# Designing a minibinder for a Crenobacter DUF2513 protein

The target is a DUF2513 domain-containing protein from Crenobacter.

Target sequence: MPHDESLVFQILHLMGRGTSPTLEERSLIRSVSESTGREYSPDDIERHLGYMLEHGLIKRSQIGNGRPRLQLGWAGYDYLDDN

Starting binder: MEKSLLERVKEHAEKVVEENKGKSKEEILKLVVEELRRAGFSIDVVKFRLKLVLQDNHGLVFPDEEFLSLVA

Co-folded model of the target and the binder:
Amino acid sequence: MPHDESLVFQILHLMGRGTSPTLEERSLIRSVSESTGREYSPDDIERHLGYMLEHGLIKRSQIGNGRPRLQLGWAGYDYLDDN
Amino acid sequence: MEKSLLERVKEHAEKVVEENKGKSKEEILKLVVEELRRAGFSIDVVKFRLKLVLQDNHGLVFPDEEFLSLVA
């Protein structure tokens, strides 16, 4: 199933302009849903996050007993820097 | 092709890390920030790229709150 590159970019852009290096996954899904006018379901957003993790656009950064957090990976910053 | 912002940050950080081996990670971070400012970078723009570079390339890991305080 092809991924929506517009959604990928919107997720990367939202993460890149945040005030913290890391974000909780559920909070990120909510923010993306809201910023895209709820055009994408939470399940679609979650599927795209999985794709982005697989390709190094984002990475998990959780240590300890908190919920998993996400941050931009190397490929994610390269994507933003090129666009 | 021109070097990306991330790659430029990587190059400056590598130079500083190599020149300051043996110093604490906190001191190295401050020196990298000084180098980036001297080179004309906006720290607000590049700080999270810097955090990733230091962690992934140099094993210098900071908690988020400590990092944000040190680069402020």
């Amino acid at each position: 199933m092809p991924h929506d590159e517009s959604l990928v970019f919107q997720i990367l852009h939202l993460m890149g302009r945040g005030t913290s290096p890391t974000l909780e996954e559920r909070s990120l899904i909510r923010s993306v849903s809201e910023s895209t006018g709820r055009e994408y379901s939470p399940d679609d957003i979650e599927r795209h996050l999985g794709y982005m993790l697989e390709h190094g656009l984002i990475k998990r950064s959780q240590i300890g007993n908190g919920r998993p957090r996400l941050q931009l990976g190397w490929a994610g910053y390269d994507y933003l820097d090129d666009n | 092709m021109e070097k990306s912002l991330l790659e430029r940050v990587k190059e400056h950080a590598e130079k500083v890390v190599e020149e300051n081996k043996g110093k604490s990670k906190e001191e190295i971070l401050k020196l990298v920030v000084e180098e980036l400012r001297r080179a004309g970078f906006s720290i607000d723009v590049v700080k999270f790229r810097l955090k990733l570079v230091l962690q992934d390339n140099h094993g210098l890991v900071f908690p988020d709150e400590e990092f944000l305080s040190l680069v402020a």

Every structure and outcome here is a computed prediction, with no measured affinity behind it.

## Variant 1

Problem: The starting binder is our first parent. What happens with tyrosine in place of Ser4, lysine in place of Leu6 and phenylalanine in place of Val53?

Solution: The variant is a poorer predicted binder. Leu6 lies against target Trp74 and Tyr77, whereas lysine leaves Tyr77 and pairs with target Asp78. Binder positions 4 to 6 lose their hold on target Asp81, and Phe53 only grazes Trp74. The new salt bridge apparently cannot offset these losses.

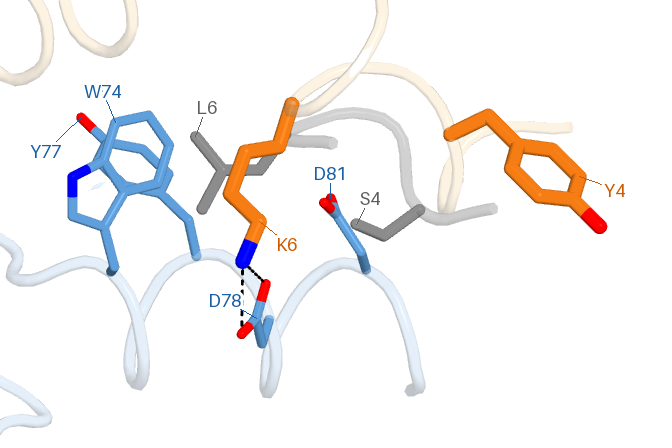
Lys6 and Tyr4 (orange) replace leucine and serine (gray) near target Trp74, Tyr77, Asp78 and Asp81 (blue). The close-ups each come from a single predicted structure, whose polar contacts are dashed; a bond that most other predictions lack is treated as absent in the text.

## Variant 2

Problem: What about lysine in place of Leu5, histidine in place of Phe48 and valine in place of Asn57?

Solution: This too is a poorer predicted binder. The old contacts survive, and His48 adds a hydrogen bond to the backbone of target Thr19, so the contacts do not explain the decline.

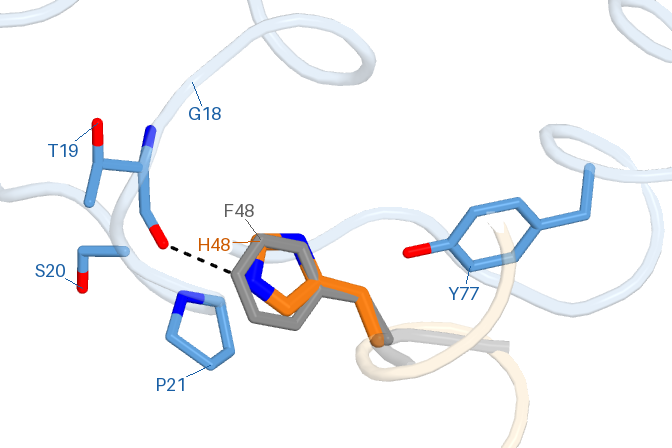
Histidine replaces Phe48 beside target Thr19, Ser20 and Pro21.

## Variant 3

Problem: How does lysine in place of Asp64 fare?

Solution: It gives a much poorer predicted binder. Asp64 rests against target Pro21 and hydrogen-bonds to Thr22; with lysine, the binder cannot be placed reliably. A long, positive side chain probably fits badly where a short, negative one can accept a hydrogen bond.

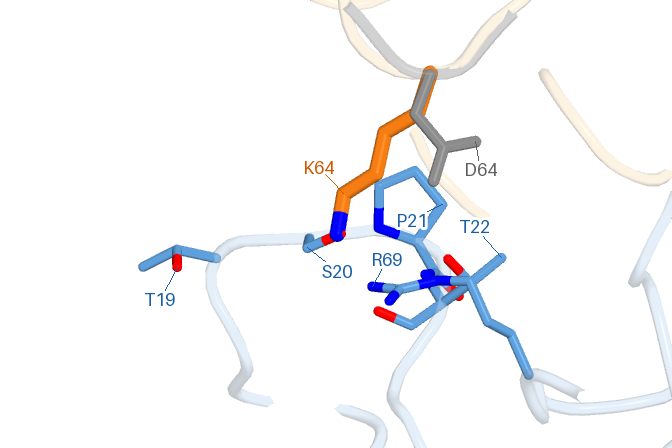
Lysine replaces Asp64, overlaid on the parent's pose near target Pro21, Thr22 and Arg69.

## Variant 4

Problem: What does asparagine in place of Phe48 do?

Solution: It makes a better predicted binder, which becomes the parent. Phenylalanine covers target Thr19, Ser20 and Pro21. Asparagine keeps the Pro21 contact and hydrogen-bonds to the Thr19 backbone, while binder Asp64 gains a bond to the backbone of target Thr22. A compact polar group seems to suit this loop. Variant 2 makes these bonds too, so histidine's bulk or its companion swaps may explain the difference.

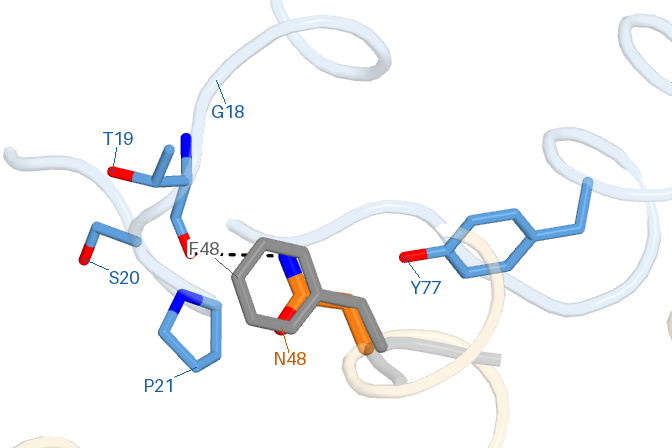
Asparagine replaces Phe48 beside target Gly18, Thr19, Ser20 and Pro21.

## Variant 5

Problem: What follows from alanine in place of Val33, in the binder's second helix?

Solution: Predicted binding is about the same, and the parent stays. Neither side chain holds a contact with the target.

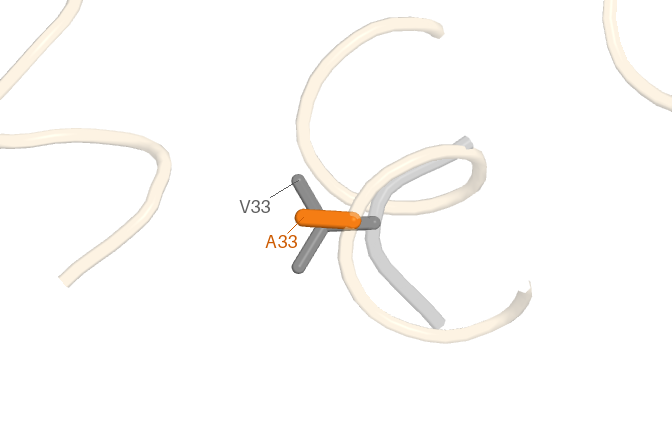
Alanine replaces Val33, with no target residue close enough to draw.

## Variant 6

Problem: Take phenylalanine in place of Lys10, tyrosine in place of Phe62 and glutamine in place of Leu68. What do you expect?

Solution: The result is a much poorer predicted binder. Phe10 still meets target Trp74, but Tyr62 drops a faint contact with target Ile63, and Gln68 only skims target Pro21, where leucine sits snugly. Binder Asn48 gains a bond to the target backbone while Asp64 loses one. Weaker hydrophobic packing at Pro21 may contribute, though no swap is isolated.

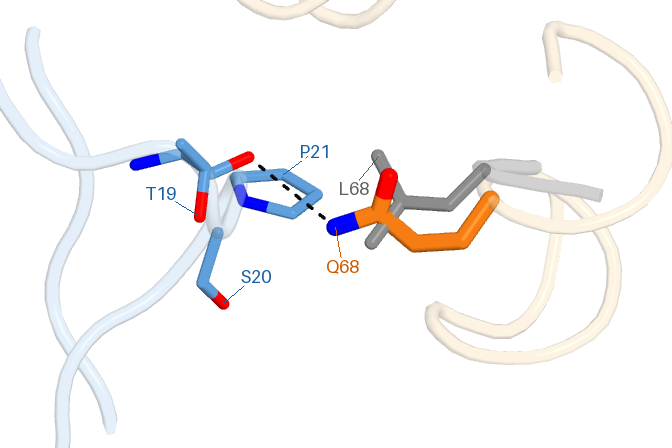
Glutamine replaces Leu68 near target Thr19, Ser20 and Pro21.

## Variant 7

Problem: How about tyrosine in place of Ser4, phenylalanine in place of Leu6 and serine in place of Phe62?

Solution: This is a far poorer predicted binder, with no dependable model of the complex. In the parent, Ser4 and Leu6 both engage target Asp81. Larger residues might disturb that fit, but the Phe62 swap could also matter.

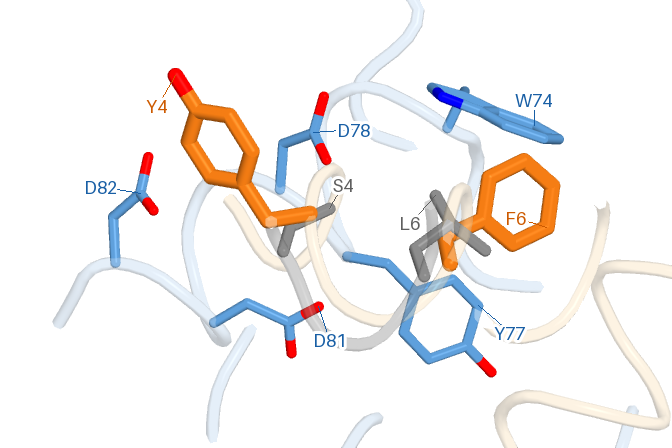
Phe6 and Tyr4 replace leucine and serine, overlaid on the parent's pose near target Trp74, Tyr77 and Asp81.

## Variant 8

Problem: What if the third helix carries methionine in place of both Arg49 and Leu52, and proline in place of Asp56?

Solution: A much poorer predicted binder results, and its placement is uncertain. The swaps remove the charges that pair Arg49 with target Asp81 and Asp56 with target Lys59. Proline may also distort the helix.

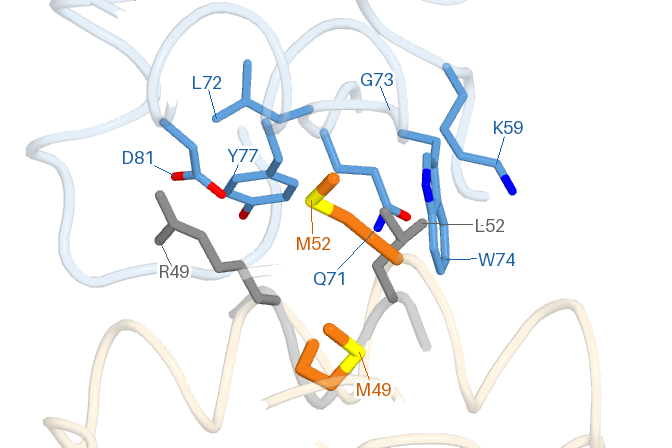
Methionines replace Leu52 and Arg49, overlaid on the parent's pose near target Trp74, Tyr77 and Asp81.

## Variant 9

Problem: What comes of tryptophan in place of Lys10, serine in place of Gln55 and tyrosine in place of Asn57?

Solution: Together they make a poorer predicted binder. Both new rings touch target Trp74, as their predecessors do, while Ser55 loses glutamine's light contact with target Lys59 and Gln71. The added bulk finds no new partner, but the cause remains unclear.

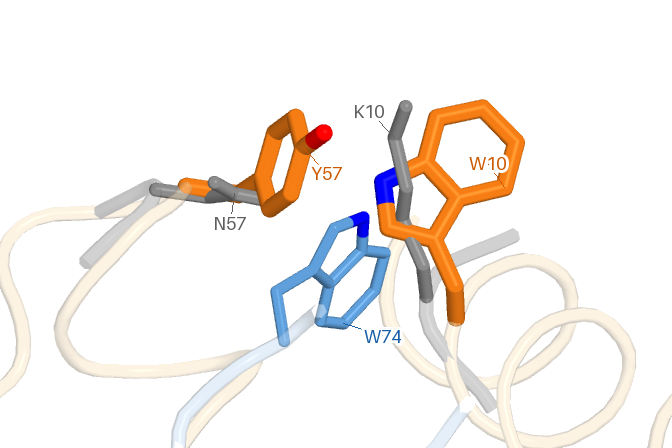
Trp10 and Tyr57 replace lysine and asparagine around target Trp74.

## Variant 10

Problem: And tryptophan in place of Arg49, alone?

Solution: It is a much poorer predicted binder, without a trustworthy docked position. Arginine lies along target Tyr77 and forms a salt bridge with Asp81. Tryptophan is rigid and uncharged, suggesting that this site needs arginine's flexible reach and charge.

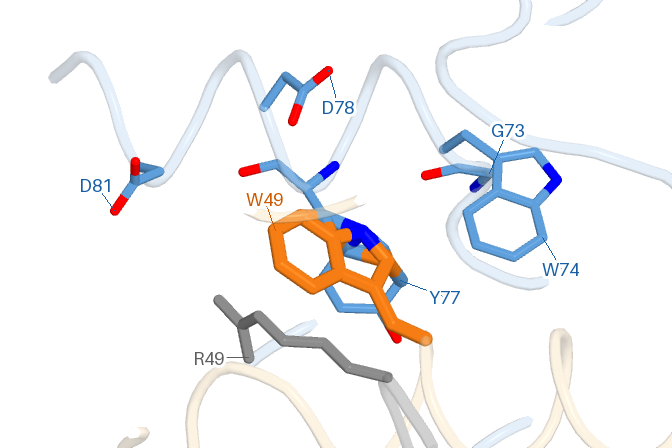
Tryptophan replaces Arg49 near target Tyr77 and Asp81.

## Variant 11

Problem: How does the first helix take lysine in place of Leu5, threonine in place of Leu6 and arginine in place of Lys10?

Solution: The variant is a far poorer predicted binder, and no convincing complex emerges. The parent's Leu6 covers target Trp74 and Tyr77, which a shorter, more polar threonine may fail to do. The other swaps could share responsibility.

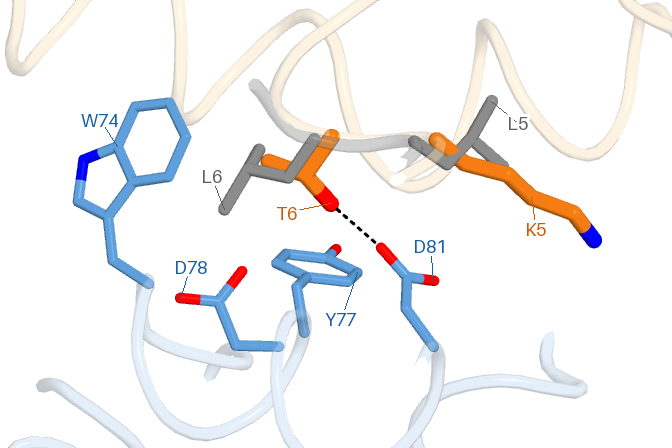
Thr6 and Lys5 replace leucines near target Trp74, Tyr77 and Asp81.

## Variant 12

Problem: Consider serine in place of Leu5, leucine in place of Arg49 and alanine in place of Asp56. What happens?

Solution: We get a much poorer predicted binder whose position is unresolved. As in variant 8, the salt-bridge partners of target Asp81 and Lys59 disappear, a plausible shared cause.

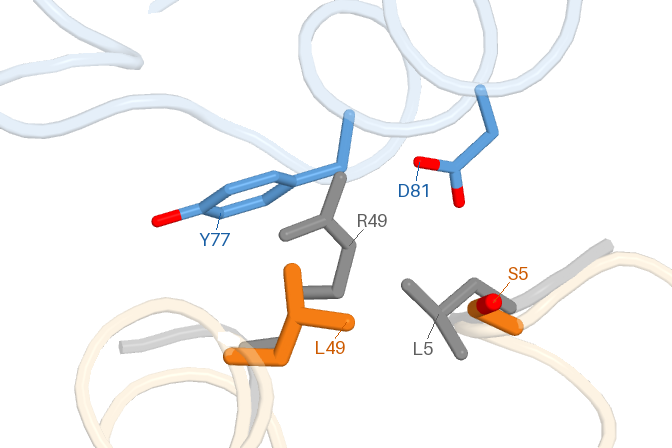
Leu49 and Ser5 replace arginine and leucine, overlaid on the parent's pose near target Tyr77 and Asp81.

## Variant 13

Problem: What about phenylalanine in place of Lys51, valine in place of Asn57 and glutamate in place of Pro63?

Solution: This is a much better predicted binder, and all three swaps join Asn48 in the new parent. Lys51 touches target Pro21, while the broad ring of Phe51 covers Thr22 as well. Val57 stays against target Trp74, and Glu63 settles onto target Ile63, which proline only brushes. Binder Lys47 and Asn48 gain hydrogen bonds to the backbones of target Thr19 and Ser20, respectively, and the Asn48 backbone bonds to target Tyr77. A closer fit around the loop may explain the gain, but no single swap can claim it.

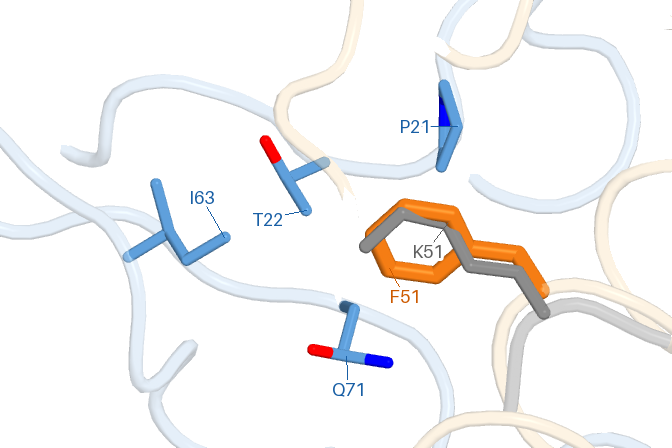
Phenylalanine replaces Lys51 near target Pro21, Thr22 and Ile63.

## Variant 14

Problem: What does tyrosine in place of Phe51 do?

Solution: It gives a comparable predicted binder, so the parent keeps phenylalanine. Both rings cover target Pro21 and Thr22, and the hydroxyl adds no contact.

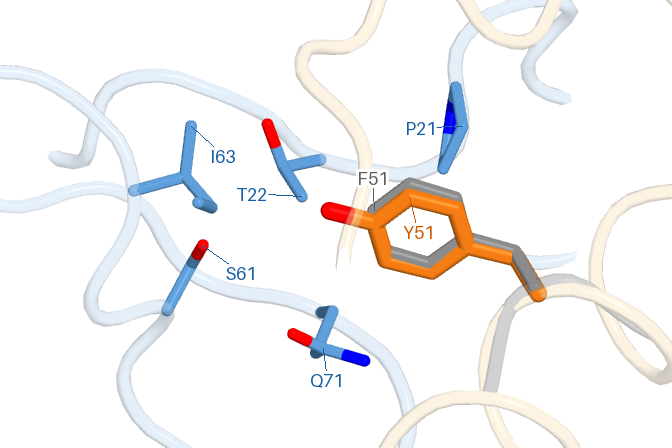
Tyrosine replaces Phe51 beside target Pro21 and Thr22.

## Variant 15

Problem: How does glutamine in place of Leu52 fare?

Solution: The swap yields a much poorer predicted binder. Leucine nestles against target Gly73, Trp74 and Tyr77. Glutamine keeps only Tyr77 of these and hydrogen-bonds to target Gln71, while binder Asn48 and Leu68 lose contacts with target Thr19. The polar bond seems a weak substitute for hydrophobic packing.

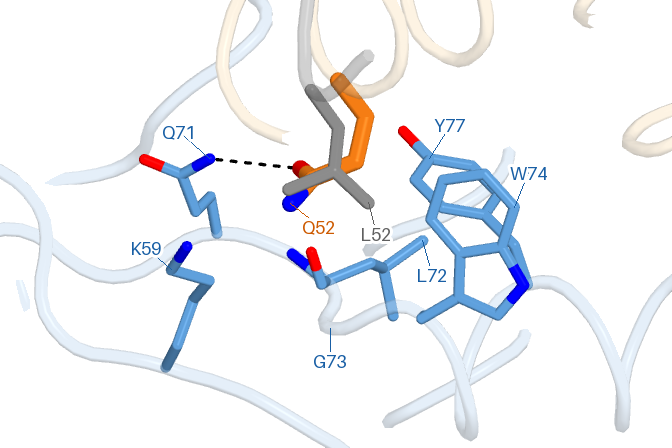
Glutamine replaces Leu52 among target Gln71, Gly73, Trp74 and Tyr77.

## Variant 16

Problem: What happens with arginine in place of Lys10?

Solution: Predicted binding is essentially unchanged, and lysine stays. Either long, positive side chain lies against target Trp74, though binder Leu68 loses touch with target Thr19. This hints that the leucine swaps account for variant 11, although its parent differs.

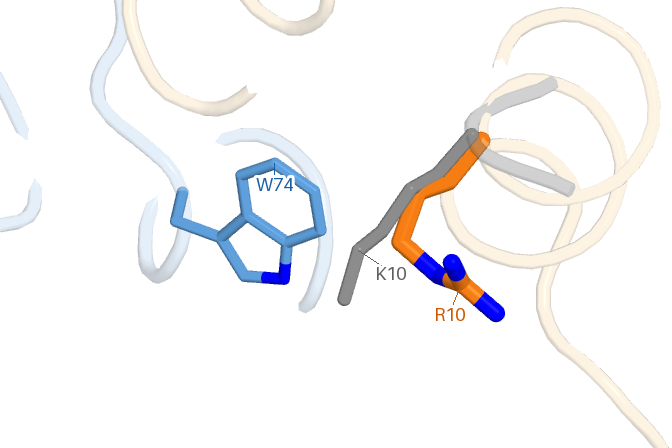
Arginine replaces Lys10 beside target Trp74.

## What the target asks of a binder

The best design is variant 13, a much better predicted binder than the start, with a confidently modelled interface. It carries forward Asn48, Phe51, Val57 and Glu63.

Final sequence: MEKSLLERVKEHAEKVVEENKGKSKEEILKLVVEELRRAGFSIDVVKNRLFLVLQDVHGLVFEDEEFLSLVA

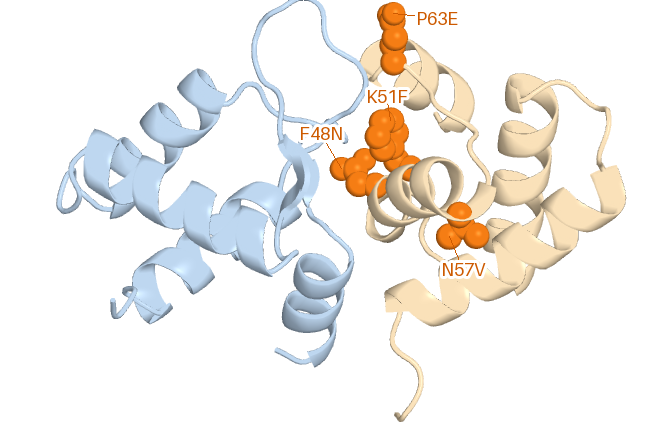
The final complex shows the target in pale blue, the binder in pale orange and the changed side chains as orange spheres.

Against target Trp74 and Tyr77, the predictions favor leucine at binder position 52 and probably at 6. They favor keeping charged partners nearby: Arg49 for target Asp81 and, less certainly, Asp56 for target Lys59.

Along the target loop from Gly18 to Thr22, they favor short hydrogen-bonding side chains, binder Asn48 and Asp64. An aromatic ring at 51 and leucine at 68 appear to suit target Pro21, although that evidence comes from combined swaps.

The predictions argue against reversing the charge at 64, giving up Arg49 or making position 52 polar. A new hydrogen bond or salt bridge is unlikely to help if it costs the packing on the target's aromatic patch.